User: The target is DNA translocase FtsK from Aquabacterium. Everything said here about structure or binding comes from computation, not from laboratory measurement.
Target sequence: MTHQDPQCPPVKAPATAHTGALLQRATIVVLAHRKASISLIQRHLRIGYSTALRLMDAMAHDNIVSRDIKDDGFRTILLSDSDQCDMVLKLQAERNDDSRDPSSSS
Starting binder sequence: SEIIARFQSRLGDEVMEIGSDEELDKINAIQVKFVRKAEREGILTGLEAFKEWAREAGLSERVLRLILRITDEFIEEVRSQ
In the first round, I would like to know how the p.Ala29Gly, p.Gln31Val variant compares with the starting design in predicted affinity for the target.

Model: It is predicted to match the starting design closely, so that design remains the best so far. Both positions are on the binder's second helix. Ala29 packs against target Asp72, while Gly29 only grazes Asp72 and Gly73. Gln31 lightly touches Tyr49, and Val31 makes no steady contact. Binder Leu24 also loses its packing on Arg43, but the side chain of binder Asn28 gains a hydrogen bond to the backbone of Gly73. That polar gain may offset the small losses.

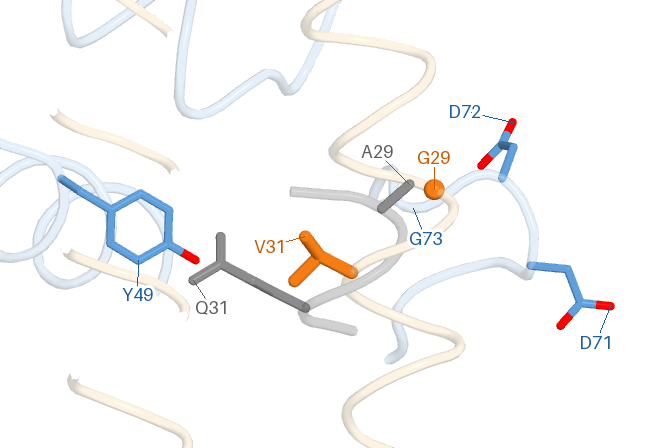
Close-up of p.Ala29Gly and p.Gln31Val, with the old side chains in gray, the new ones in orange and target residues Tyr49, Asp71, Asp72 and Gly73 in blue. These views use one predicted model apiece and draw its polar contacts as dashes; only those that persist from model to model count as bonds in the text.

User: What would you expect if p.Ser9Ile and p.Asp21Tyr were applied to the best design so far?

Model: Expect much weaker binding, by prediction; the best design so far is unchanged. Ser9, on the first helix, lightly touches target Tyr49 and Ser50. Asp21, on the second, packs on Arg43 and forms a salt bridge with it. The model finds no reliable placement for the variant, so its new contacts can't be read. Tyr lacks the negative charge that pairs with Arg43, which may contribute, but this round can't separate the two mutations.

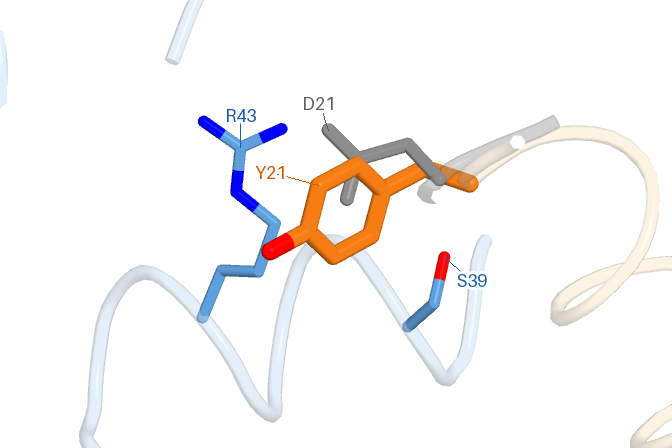
Close-up of p.Asp21Tyr, with target residues Ser39 and Arg43.

User: Give a verdict on p.Met16Gln with p.Arg36Lys: predicted tighter, looser or the same?

Model: About the same, by prediction, so neither mutation is carried forward. On helix one, Met16 packs on target Gln42 and Arg43. Gln16 keeps the Gln42 packing, and its backbone hydrogen-bonds to Arg43. On helix two, Arg36 has a hydrogen bond to the backbone of Ile69 and a salt bridge with Asp71, whereas Lys36 only brushes Ile69. Elsewhere, binder Asp25 gains packing on Lys35 and Ala29 loses Asp72. Gains and losses may roughly cancel.

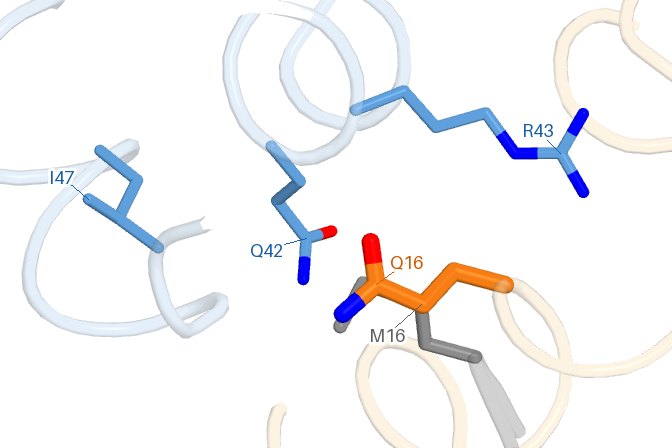
Close-up of p.Met16Gln, with target residues Gln42, Arg43 and Ile47.

User: How does the p.Ser20Asp, p.Asn28Thr variant compare with the best design so far in predicted affinity?

Model: It falls far short in the predictions, and the best design so far stays in place. Ser20, in the loop between the helices, lightly touches target Arg43. Asn28, on helix two, has light contact with Ile38, Ser39 and Tyr49. The variant has no dependable predicted pose, and the earlier contacts don't explain so large a drop. An Asp near Arg43 even looks reasonable on charge alone.

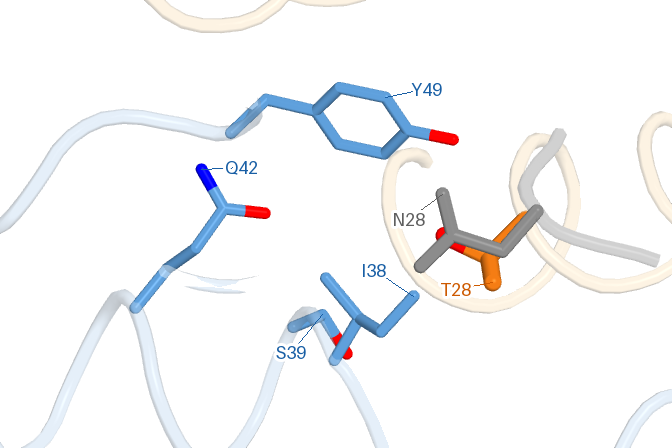
Close-up of p.Asn28Thr, with target residues Ile38, Ser39, Gln42 and Tyr49.

User: What would you expect from p.Glu14Arg together with p.Met16Val?

Model: Expect stronger binding, by prediction. Both mutations are carried forward in a new best design. Val16 keeps Met16's packing on target Gln42 and Arg43, and its backbone gains a hydrogen bond to Arg43. The backbone of nearby Gly12 gains one to Gln42. Position 14, also on helix one, has no steady target contact before or after. A compact nonpolar side chain may suit position 16, though the pair was not tested separately.

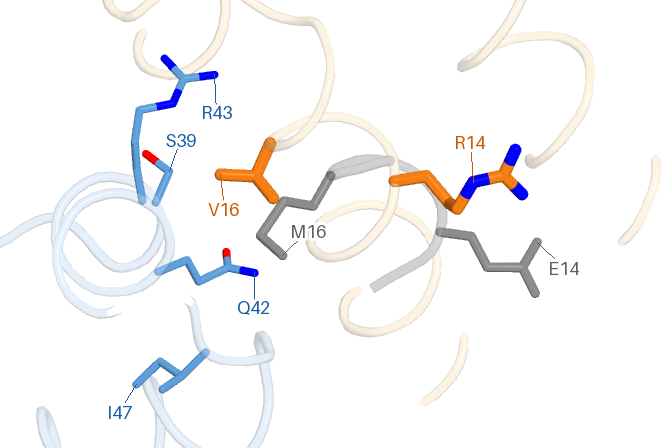
Close-up of p.Met16Val and p.Glu14Arg, with target residues Ser39, Gln42, Arg43 and Ile47.

User: Verdict on p.Gly12Gln with p.Val16Asp: predicted tighter, looser or the same?

Model: Much looser, by prediction, so Gly12 and Val16 stay. Both residues sit on helix one, where Gly12 offers a backbone hydrogen bond to target Gln42, and Val16 packs on Gln42 and Arg43 with a backbone hydrogen bond to Arg43. The variant's placement is too uncertain to show what replaces these. Charged Asp is a poor substitute for Val's nonpolar packing, which may be part of the cause; the effect of Gln12 is not isolated.

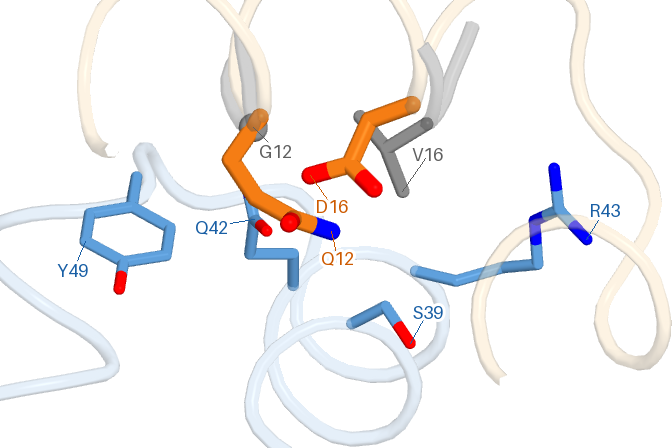
Close-up of p.Val16Asp and p.Gly12Gln, with the variant laid onto the earlier design's pose and target residues Ser39, Gln42, Arg43 and Tyr49.

User: How does p.Ser9Ala plus p.Asn28Leu compare with the best design so far in predicted affinity?

Model: It is predicted to bind far more weakly, and neither mutation is kept. Ser9 hydrogen-bonds to target Ser50, while Asn28 grazes Ser37, Ser39 and Gly73. In the variant the binder takes a different pose: Ala9 has no steady contact, and Leu28 packs on target Ile28, Val29 and Ala32. Nonpolar Leu may favor that greasy patch over the polar surroundings Asn28 had.

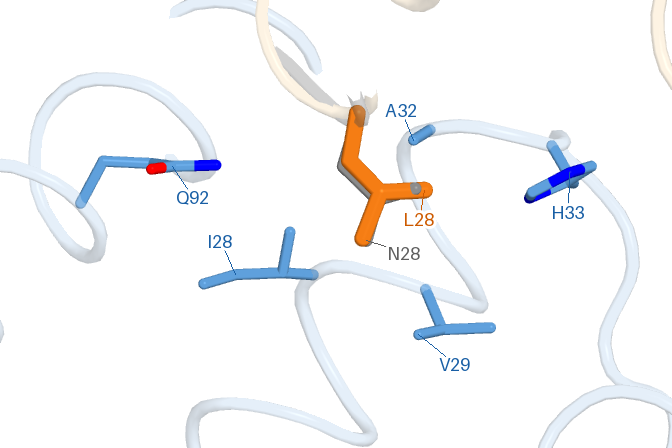
Close-up of p.Asn28Leu, with the old binder laid onto the new pose and target residues Ile28, Val29, Ala32, His33 and Gln92.

User: What would you expect if p.Asp13Asn and p.Asp25Glu were applied?

Model: Expect weaker binding, by prediction, and no change to the best design so far. On helix one, Asn13 keeps Asp13's side-chain hydrogen bond to the backbone of target Tyr49. On helix two, Glu25 keeps Asp25's salt bridge with Lys35 and packing on Phe74, and adds packing on Lys35. Binder Val32 also gains contact with Gly73. These contacts don't explain the decline.

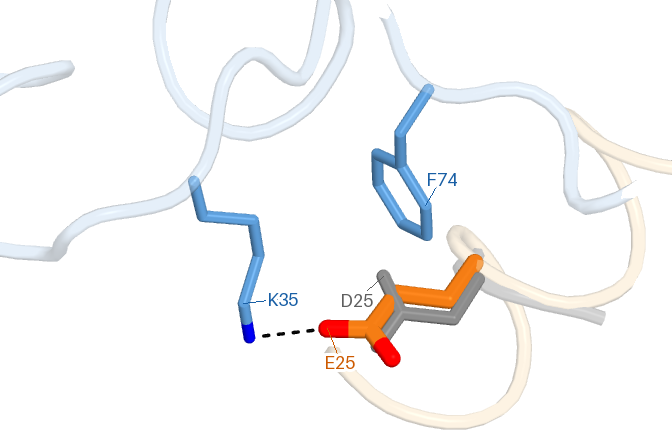
Close-up of p.Asp25Glu, with target residues Lys35 and Phe74.

User: Verdict on p.Ser20Glu with p.Asp25Ile: predicted tighter, looser or the same?

Model: Much looser, by prediction; both mutations are dropped. Ser20 only skims target Arg43 from the loop, but Asp25 holds a salt bridge with Lys35 and packs on Phe74. No trustworthy pose emerges for the variant. Ile has no charge to pair with Lys35, a plausible contributor, though Glu20 changed in the same round.

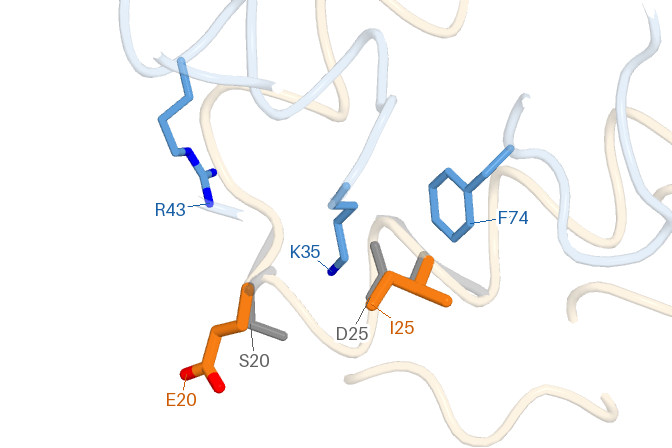
Close-up of p.Asp25Ile and p.Ser20Glu, with the variant laid onto the earlier design's pose and target residues Lys35, Arg43 and Phe74.

User: How does the p.Ser9Leu, p.Asp13Ser variant compare in predicted affinity?

Model: It falls far short of the best design so far, according to the predictions, and is set aside. Both positions face the target from helix one: Ser9 hydrogen-bonds to Ser50, and Asp13's side chain to the backbone of Tyr49. The variant's predicted placement is unreliable. Ser is shorter than Asp and may not reach Tyr49 as well, but Leu9 could matter too.

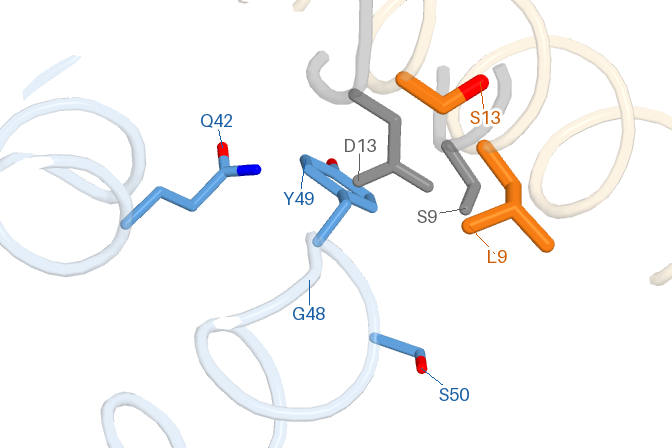
Close-up of p.Ser9Leu and p.Asp13Ser, with target residues Gln42, Gly48, Tyr49 and Ser50.

User: What would you expect from p.Ser9Ala with p.Asn28Glu?

Model: Expect stronger binding, by prediction. Both mutations join the new best design. Ala9 gives up the hydrogen bond to target Ser50 but packs on Tyr49. Glu28 replaces Asn28's light touches with side-chain hydrogen bonds to Ser37 and Ser39 and to the backbone of Ile38 and Ser39, plus packing on Ser37, Ile38 and Phe74. Binder Val32 gains Gly73. Glu's longer, charged side chain probably suits this polar stretch. The earlier Ala9 variant differs from this one only in having Leu28, so with Ala9 in place, Glu is clearly favored over Leu at 28.

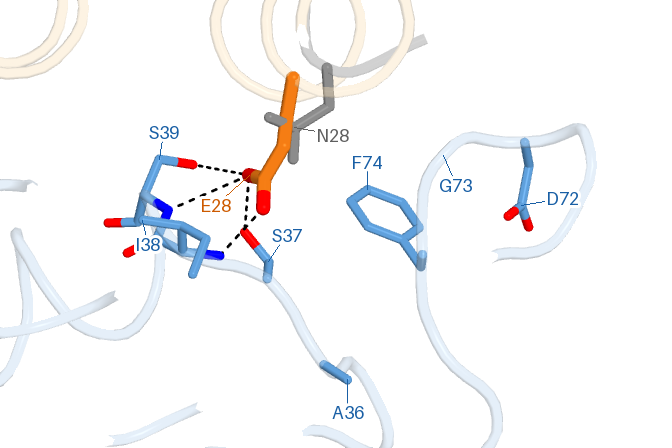
Close-up of p.Asn28Glu, with target residues Ala36, Ser37, Ile38, Ser39, Asp72, Gly73 and Phe74.

User: Verdict on p.Ala9Ile with p.Asp25Glu: predicted tighter, looser or the same?

Model: About the same, by prediction, so Ala9 and Asp25 remain. Ile9 keeps the packing on target Tyr49 and extends it to Ser50. Glu25 keeps the salt bridge with Lys35 but loses Asp25's packing on Phe74. The added nonpolar contact may balance the lost one.

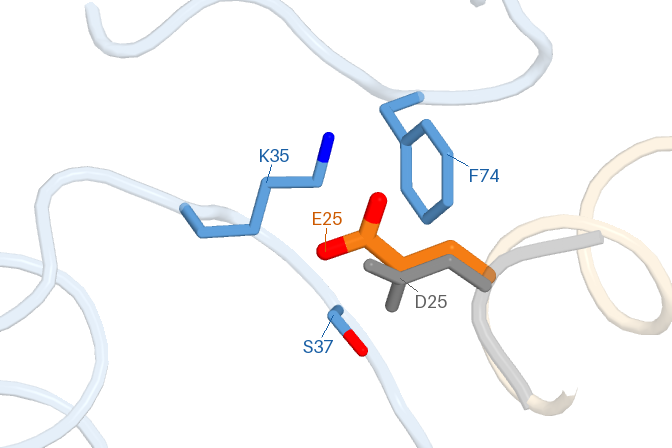
Close-up of p.Asp25Glu, with target residues Lys35, Ser37 and Phe74.

User: How does p.Gln8Lys plus p.Glu28Tyr compare with the best design so far in predicted affinity?

Model: It is predicted to be far weaker, and the best design so far stands. Gln8, on helix one, packs on target Tyr49, and Glu28 holds its hydrogen bonds around Ser37 to Ser39. In the variant the binder shifts to another pose. Lys8's side chain hydrogen-bonds to the backbone of His33, while Tyr28 packs on Ile28, Val29, His33 and His44 and hydrogen-bonds to His44. Aromatic Tyr may prefer that surface, but Lys8 could also contribute to the shift.

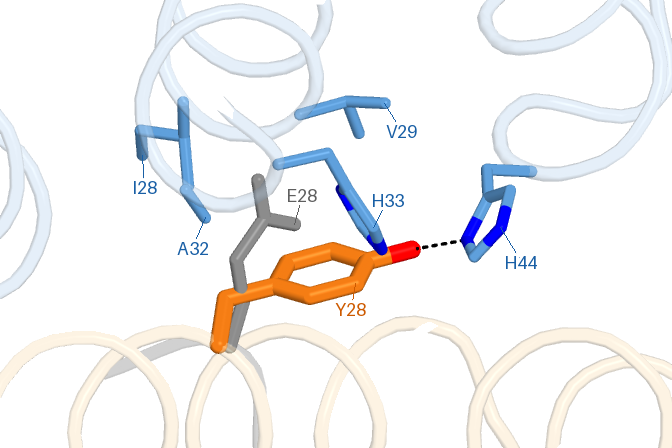
Close-up of p.Glu28Tyr, with the old binder laid onto the new pose and target residues Ile28, Val29, Ala32, His33 and His44.

User: What would you expect if p.Asp21Phe and p.Gln31Phe were applied?

Model: Expect weaker binding, by prediction; neither mutation is adopted. Phe21 packs on target Leu40 and Arg43 but loses Asp21's salt bridge with Arg43. Phe31 packs on Tyr49, which Gln31 only grazed. Meanwhile, Gly12 loses its backbone hydrogen bond to Gln42, and Glu28 its packing on Ser37. The extra aromatic contact may not repay the lost charge pairing.

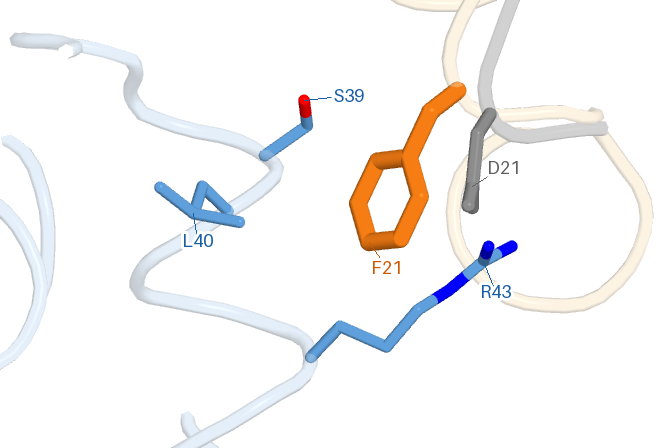
Close-up of p.Asp21Phe, with target residues Ser39, Leu40 and Arg43.

User: Verdict on p.Glu28Asp with p.Val32Lys: predicted tighter, looser or the same?

Model: Much looser, by prediction, so Glu28 and Val32 are retained. Asp28 keeps the hydrogen bonds to target Ser37 and Ser39 and the packing on Phe74, but loses those to the backbone of Ile38 and Ser39 and the packing on Ser37 and Ile38. Lys32 still packs on Ile69 and Gly73, as Val32 does, while Arg36 loses its hydrogen bond to Ile69's backbone. Asp has the same charge as Glu but is shorter, which may limit its reach.

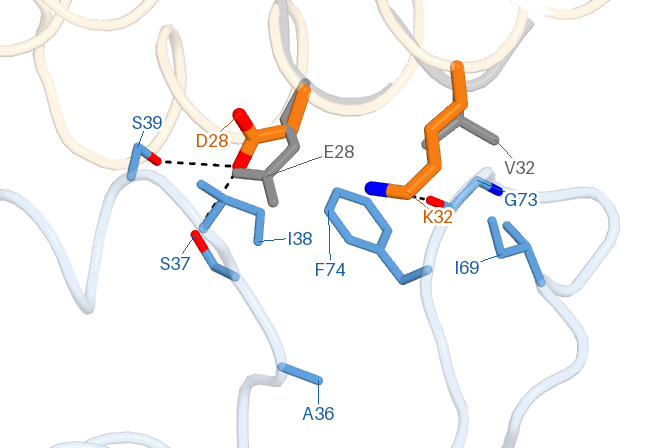
Close-up of p.Glu28Asp and p.Val32Lys, with target residues Ala36, Ser37, Ile38, Ser39, Ile69, Gly73 and Phe74.

User: How does the p.Val16Met, p.Glu28Asn variant compare in predicted affinity?

Model: It falls far short of the best design so far, by prediction, and is not carried forward. Met16 keeps the packing on target Gln42 and Arg43 and adds a backbone hydrogen bond to Arg43, while Gly12 loses its own to Gln42. Asn28 drops Glu28's hydrogen bonds and merely grazes Asp72, Gly73 and Phe74. Shorter, uncharged Asn probably can't replace Glu here, though Met16 may share in the loss.

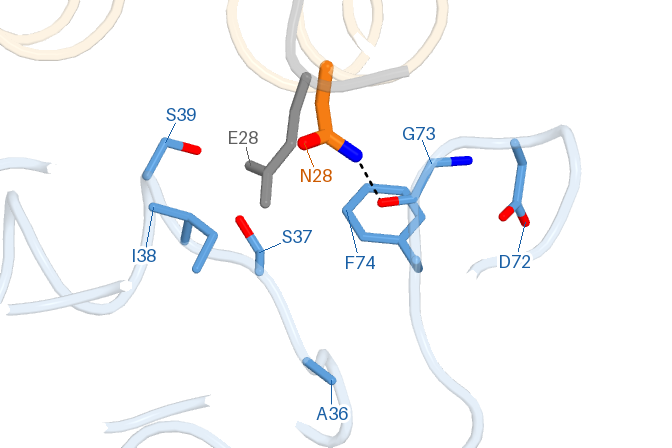
Close-up of p.Glu28Asn, with target residues Ala36, Ser37, Ile38, Ser39, Asp72, Gly73 and Phe74.

User: Which design is the overall best, and what does this target want from a binder?

Model: The best is the starting design with p.Ser9Ala, p.Glu14Arg, p.Met16Val and p.Asn28Glu, predicted to bind far better than the start.
Final binder sequence: SEIIARFQARLGDRVVEIGSDEELDKIEAIQVKFVRKAEREGILTGLEAFKEWAREAGLSERVLRLILRITDEFIEEVRSQ

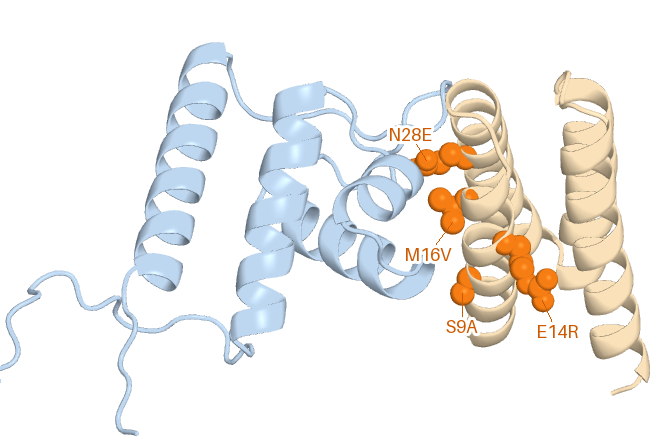
The whole final complex, with the target in pale blue, the binder in pale orange and the side chains that differ from the start as orange spheres.

The predictions favor a binder whose two helices combine acidic and small nonpolar side chains. Position 28 gives the clearest lesson: Glu suits the stretch from Ser37 to Ser39. Leu and Tyr there come with a shifted pose, and Thr, Asn and Asp also appear in much weaker variants, though always beside another mutation.

Acidic side chains also suit positions 21, facing Arg43, and 25, facing Lys35. Replacing Asp21 with an aromatic, or Asp25 with Ile, accompanies weaker predicted binding. Glu25 keeps the salt bridge, with mixed results. Asp13 is worth keeping for its bond to Tyr49's backbone.

Position 16 favors Val against Gln42 and Arg43; Gln was tolerated in place of Met, but Asp is best avoided. Small Ala9 and Gln8 pack on Tyr49, and Ile9 is tolerated in the later design. Gly12 contributes through its backbone, while Val32 packs on Ile69 and Gly73. Arg36 reaches Ile69's backbone, yet Lys there cost little. Since most mutations were paired, these remain preferences to test singly.